Substitutions in a minibinder against a Bola-like protein

Target, a eukaryotic Bola-like protein: MFNVVRTMATRVSGGPIELCIREKLTSQLSPVVLEIRNDSWKHASHHGLRPEGNTTESHFKIDIVSEAFQGKSQPARHRMIYAILDDEIKNKGVHALQMKTKTPTEANK

Starting binder: QPEIIRIENIFLYFKAKDGNYYALMSSMTVVGDDRDWARSLLRIDPKTKELTLVEESRPKEDKVIKALKELGFDYDFNNSDYGDLTLEEVLAQ

Predicted complex (target, then binder):
Amino acid sequence: MFNVVRTMATRVSGGPIELCIREKLTSQLSPVVLEIRNDSWKHASHHGLRPEGNTTESHFKIDIVSEAFQGKSQPARHRMIYAILDDEIKNKGVHALQMKTKTPTEANK
Amino acid sequence: QPEIIRIENIFLYFKAKDGNYYALMSSMTVVGDDRDWARSLLRIDPKTKELTLVEESRPKEDKVIKALKELGFDYDFNNSDYGDLTLEEVLAQ
Repeated sequence: MFNVVRTMATRVSGGPIELCIREKLTSQLSPVVLEIRNDSWKHASHHGLRPEGNTTESHFKIDIVSEAFQGKSQPARHRMIYAILDDEIKNKGVHALQMKTKTPTEANK
Repeated sequence: QPEIIRIENIFLYFKAKDGNYYALMSSMTVVGDDRDWARSLLRIDPKTKELTLVEESRPKEDKVIKALKELGFDYDFNNSDYGDLTLEEVLAQ
């Protein structure tokens, strides 16, 4: 018998942009670990977006472990994520990320 | 006028041999359909946390790599251990 559905039905989920980021990163990178934190409350200044555009879901911290990063430098991994989240950056007001990007082998050290 | 959108990611803090504190940042600038990527070396004021641009490179340029070598920081872009320390942990060094 599954009790997981009842627990999930009572949880407060993240905002719509965080959920979209989770769906896209899960779909595109098949991560074994994906932790997303909304850090927007910590930050007041914005480059590239006006504060009135998106003040509640503009800054995220992402910890991600995926085999898709194998053989790629840190900047190359960041470019992969920028490309996946292009719409959130261009159209939805995400303008700051803090990323930890590891392969499973790197995360097990 | 096309809107200019920018995203920034500070992914590494470190203390250099000169005793100063630095950050590495990646960024993407969006103008219409154009995407520009850059890497930046920033100096950190340890009291105010103010960031000062030291050097910036597009992907094929090596200006940031040269600046890192001059600071004695042998950055290996394939090393995943970078970025595990917070700014506070680096400043405590």

All structures and outcomes below are computed predictions, plausible but untested by experiment.

Trial 1. I5R replaced an isoleucine on the binder's first strand with a long, positively charged side chain. The starting design, the first parent, could not be placed reliably on the target, so I5 had no assignable contacts. The substitution was predicted to be damaging. The variant's placement was also uncertain, leaving no structural explanation, and the parent was kept.

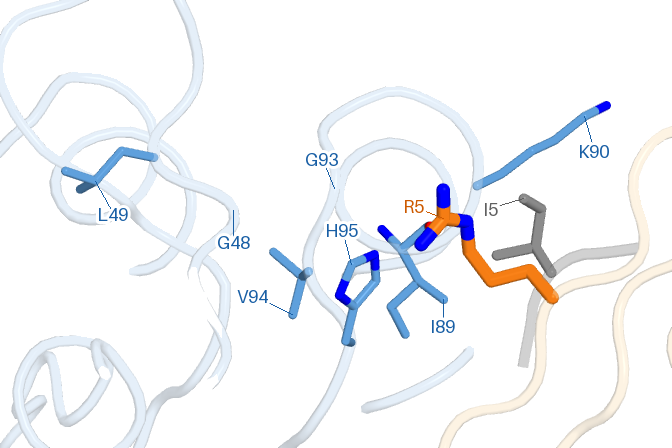
Binder I5R near target I89, K90 and H95, with the old side chain in gray, the new one in orange and target residues in blue. Only one of the repeated predictions is pictured each time, with dashes for its possible hydrogen bonds; some don't hold up in repeat predictions, and the text doesn't count them.

Trial 2. N9E+N79L put an acid on the binder's first strand and a leucine in a loop. Neither asparagine had a defined target partner. The pair was expected to reduce affinity and was dropped. No dependable binding arrangement emerged, and the two effects could not be separated.

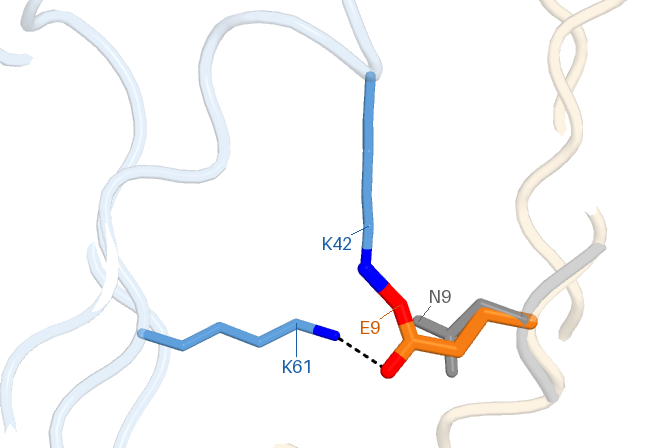
Binder N9E with target K42 and K61, the old binder overlaid on the new pose.

Trial 3. I5L+G32W exchanged the binder's I5 for its isomer and a loop glycine for tryptophan, again with no known contacts to start from. This combination was predicted to be damaging. The complex remained too uncertain to explain why, and the starting design stayed the parent.

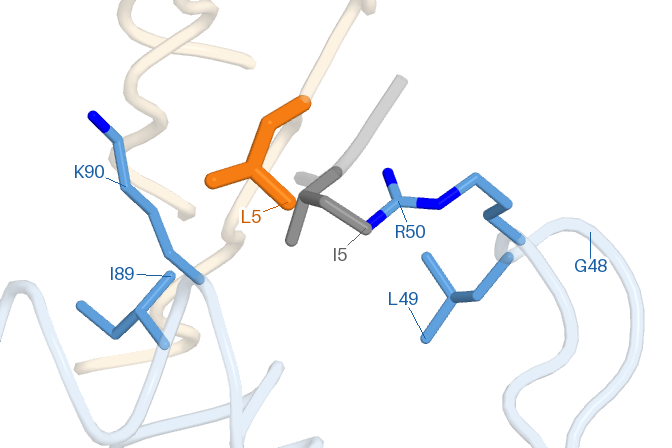
Binder I5L with target L49, R50, I89 and K90.

Trial 4. R6K+I7F altered adjacent first-strand residues, neither with established contacts, keeping the positive charge at one and adding an aromatic ring at the other. The pair was expected to enhance affinity greatly. The binder now took up a well-defined position, with F7 nestled against target Y82, I89, V94, H95, A96 and L97, while K6 only grazed target H95. The ring probably filled this largely hydrophobic patch better than isoleucine could, although neither substitution was tested alone. Both were carried forward in the new parent.

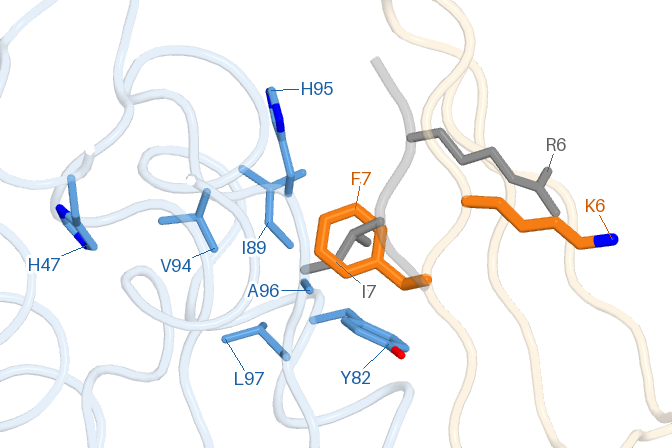
Binder R6K+I7F with target Y82, I89, V94, H95, A96 and L97.

Trial 5. R35N+Y82S shortened two binder side chains. R35, on the third strand, had formed a salt bridge with target D86, whereas the binder's own Y82, in a loop, had no consistent contact. The change was predicted to be damaging and was not kept. N35 hydrogen-bonded to target K90, and S82 brushed target Q74. Binder V30 also met K90, while binder D33 traded its salt bridge with that lysine for a backbone hydrogen bond. The new contacts apparently did not make up for the lost charge pairs.

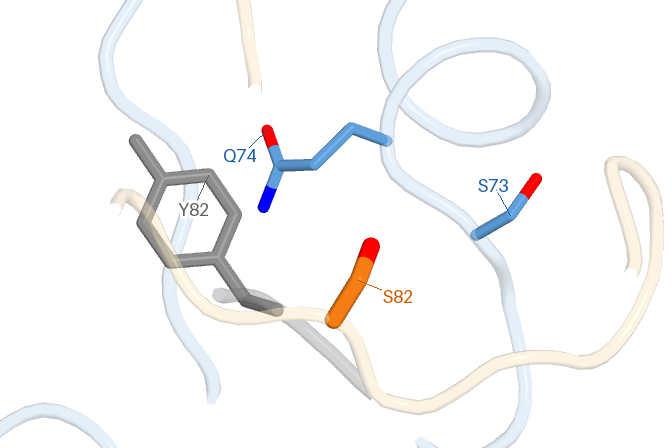
Binder Y82S with target S73 and Q74, the old binder overlaid on the new pose.

Trial 6. F11S replaced a first-strand ring that had rested against target Q74 and P75 with a small polar group. Affinity was expected to be reduced, so the parent stood. S11 made only marginal contact with target H78, and the binder shifted. Its E8 gave up a backbone hydrogen bond to target Q98 and paired with the backbone of target H95 and L97. Binder N9 went from packing against H78 to hydrogen-bonding with it, and binder I5 left H95. The ring seemed to help hold the strand in position.

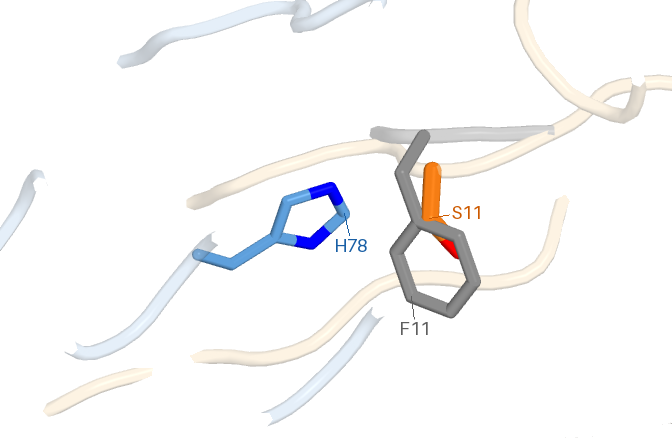
Binder F11S with target H78, the old binder overlaid on the new pose.

Trial 7. F7I+Y82W restored isoleucine where binder F7 had contacted target Y82, I89 and V94 through L97, and enlarged the binder's unengaged loop tyrosine. The pair was predicted to be severely damaging and was discarded. The binder could no longer be placed reliably, even with K6 present. This supported F7 as an anchor, though a penalty from W82 could not be excluded.

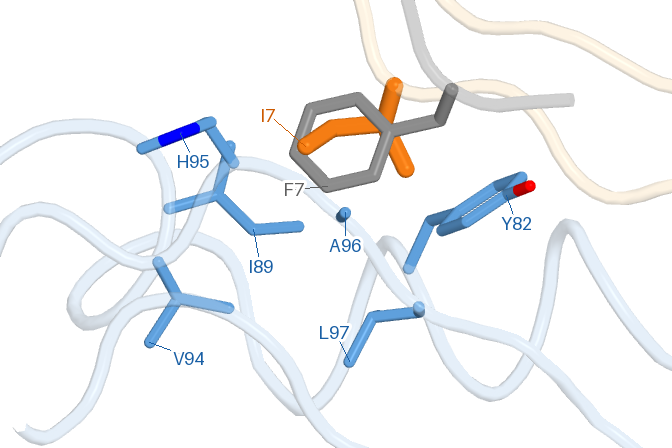
Binder F7I with target Y82, I89, V94, H95, A96 and L97.

Trial 8. Y82D put a short acid in place of the binder's loop tyrosine, which had no persistent target partner. It was predicted to be tolerated, with no clear gain, and the parent was retained. D82 lay against target Q74, but this contact between polar side chains appeared to add little.

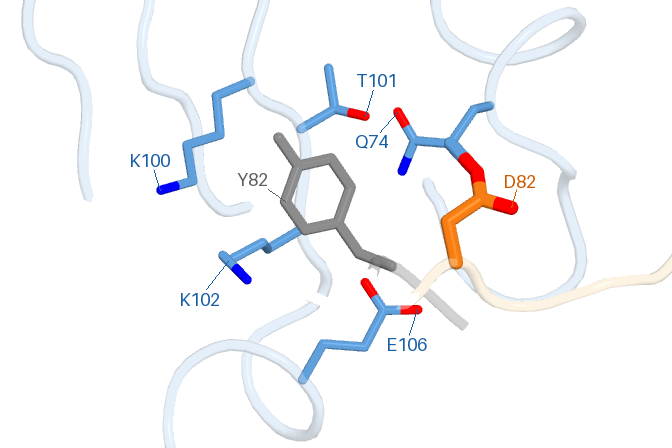
Binder Y82D with target Q74, K100, K102 and E106.

Trial 9. Y82L gave the same unengaged binder position an aliphatic side chain. Affinity was expected to stay about the same, and the parent was unchanged. Like the tyrosine, L82 found no lasting contact. With aromatic, acidic and aliphatic residues faring alike, the position probably mattered little, which pointed indirectly to R35N and F7I as the costly substitutions in trials 5 and 7.

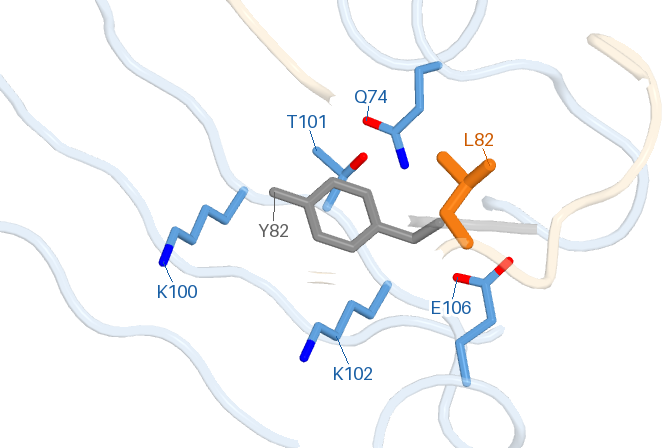
Binder Y82L with target Q74, K100, K102 and E106.

Trial 10. S80H enlarged a binder loop residue that had only skimmed target K72, R77 and E106. The substitution was predicted to be neutral and was not carried forward. H80 hydrogen-bonded to the backbone of target K72 and leaned on target S73, while binder D84 gained packing against target K102. Such polar contacts may have done little more than replace interactions with water.

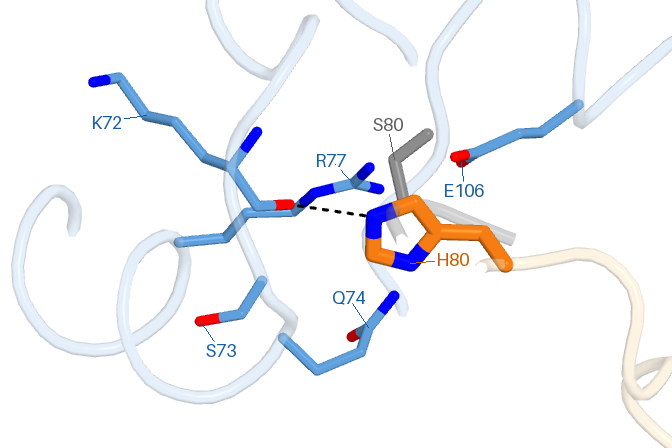
Binder S80H with target K72, S73, R77 and E106, the old binder overlaid on the new pose.

Trial 11. W37Y placed a smaller aromatic residue on the binder's third strand, where tryptophan had lain against target R79. It was predicted to be advantageous, and the variant became the parent. Y37 kept the contact with R79, and binder F77 now settled against target P75. Either ring can sit favorably beside an arginine, so the smaller one may have allowed a closer fit nearby, though the contacts did not establish this.

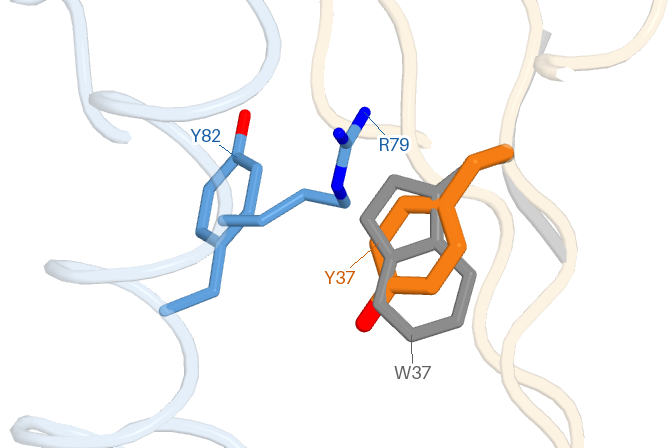
Binder W37Y with target R79 and Y82.

Trial 12. E8R+F11G reversed a charge and removed a side chain on the first strand. In the parent, E8 had a backbone hydrogen bond to target Q98, and F11 touched target Q74, P75 and H78. The pair was expected to reduce affinity sharply and was dropped. G11 made no stable contact, and the binder moved, with R8 pairing backbone to backbone with target H95 and L97. Binder I5 lost H95, and binder N9 lost its hydrogen bond to the L97 backbone while rearranging against target H78, Y82 and M99. The resemblance to trial 6 implicated the missing ring, while glycine's flexibility or the charge reversal may have added to the cost.

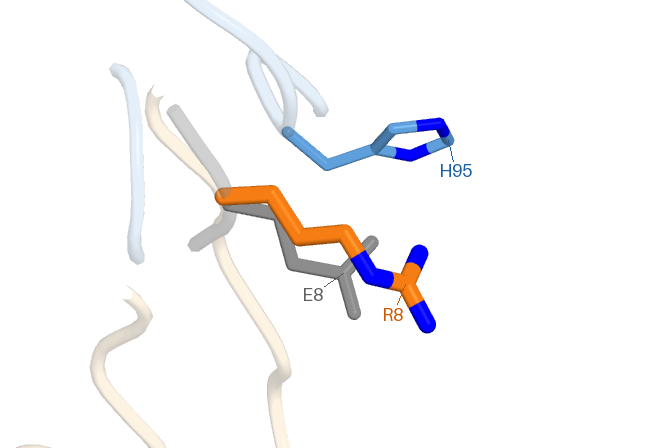
Binder E8R with target H95, the old binder overlaid on the new pose.

Trial 13. D81E+D84T changed two acids in a binder loop. D81 had sat near the similarly charged target E106, and D84 had formed a salt bridge with target K102. Together they were predicted to be tolerated without benefit, so the parent remained. E81 stayed close to E106, T84 scarcely reached K102, and binder N9 gained packing against target M99. This salt bridge seemed dispensable, unless the other changes offset its loss.

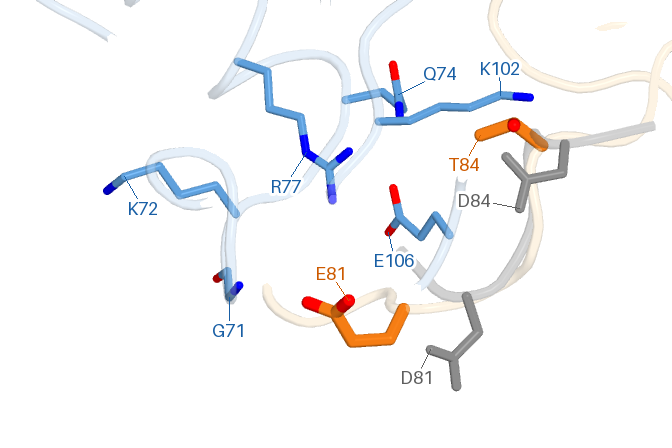
Binder D81E+D84T with target K72, R77, K102 and E106, the old binder overlaid on the new pose.

Trial 14. I5Y+F7W enlarged two first-strand residues. I5 had rested on target H95, and F7 on target Y82, I89, H95, A96 and L97. The result was predicted to be highly damaging, and the parent was kept. No reliable complex remained from which to read new contacts. Tryptophan may have been too bulky for the patch that accepted phenylalanine, but the tyrosine could also have disturbed the fit.

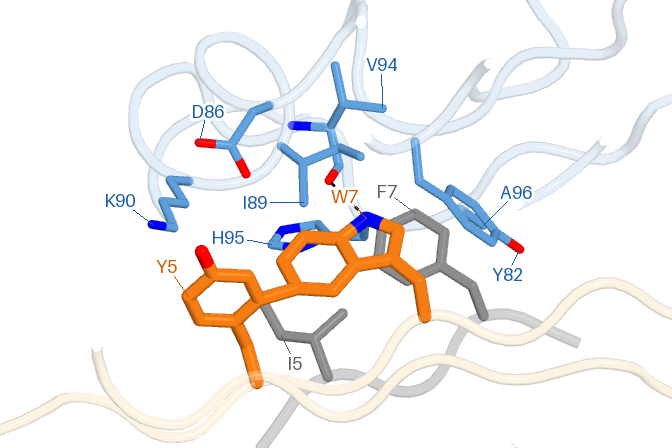
Binder I5Y+F7W with target Y82, I89, K90, H95 and A96.

Trial 15. E8T+M28Y replaced binder E8, with its backbone hydrogen bond to target Q98, and the second-strand M28, which had pressed against target Y82. A large reduction in affinity was expected, and neither substitution was kept. The binder's position again became uncertain. A rigid ring in place of flexible methionine might have crowded target Y82, which also contacted binder F7 and N9, although the share of E8T was unknown.

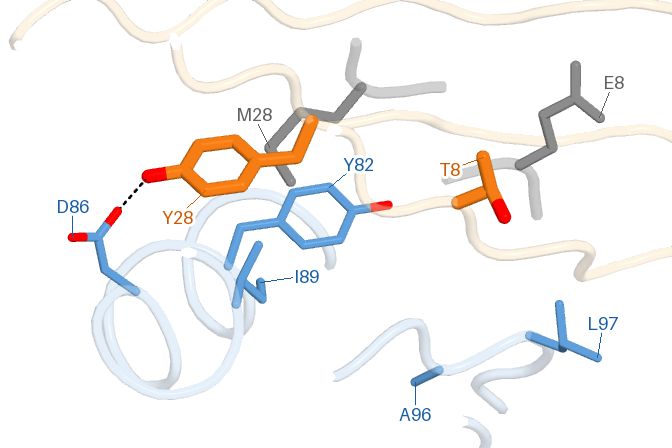
Binder E8T+M28Y with target Y82, D86, I89, A96 and L97.

Trial 16. I5S+F11A trimmed the first strand at both ends of its contact surface, where I5 had met target H95 and F11 had covered target Q74, P75 and H78. The pair was predicted to be strongly damaging and was set aside. S5 and A11 made only glancing contact with target K90 and H78, respectively. The binder shifted, its E8 again leaving target Q98 for the backbone of target H95 and L97, and its N9 losing the hydrogen bond to L97. All three variants lacking F11 had moved in a similar way, suggesting that the ring helped set the strand's alignment. Loss of the I5 side chain may have compounded the effect.

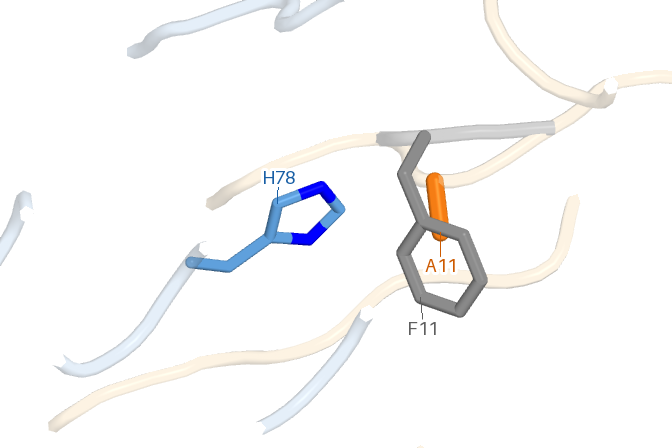
Binder F11A with target H78, the old binder overlaid on the new pose.

The best design overall was the parent from trial 11, which carried R6K+I7F+W37Y and was predicted to bind far better than the starting design.

Final binder: QPEIIKFENIFLYFKAKDGNYYALMSSMTVVGDDRDYARSLLRIDPKTKELTLVEESRPKEDKVIKALKELGFDYDFNNSDYGDLTLEEVLAQ

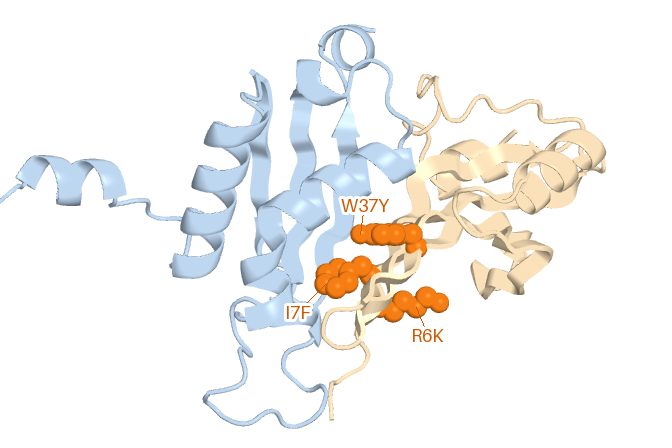
The whole final complex, with the target in pale blue, the binder in pale orange and the side chains changed by R6K+I7F+W37Y as orange spheres.

Against this target, the predictions favored a binder whose first strand carried two phenylalanines: F7 in the patch formed by target Y82, I89 and H95 through L97, and F11 against target Q74, P75 and H78. Between them, binder E8 made a backbone hydrogen bond to target Q98, and the amide-bearing N9 hydrogen-bonded to target Y82 and the backbone of target L97 and M99. Moderately sized hydrophobic residues flanked this core, with binder I5 on target H95 and binder M28 on target Y82.

Along the target's helix, the predictions preferred tyrosine to tryptophan at binder position 37, beside target R79. The favored design also kept complementary charges, binder R35 with target D86 and binder D33 with target K90, and gathered binder S26, R39 and F77 around target P75. Binder loop positions 80, 81, 82 and 84 accepted several changes, but added contacts there brought no predicted gain. The predictions argued most directly against a small residue at binder position 11. On the evidence of paired substitutions, they also discouraged shrinking or enlarging F7, placing a bulky ring at position 28, and removing the positive charge at position 35.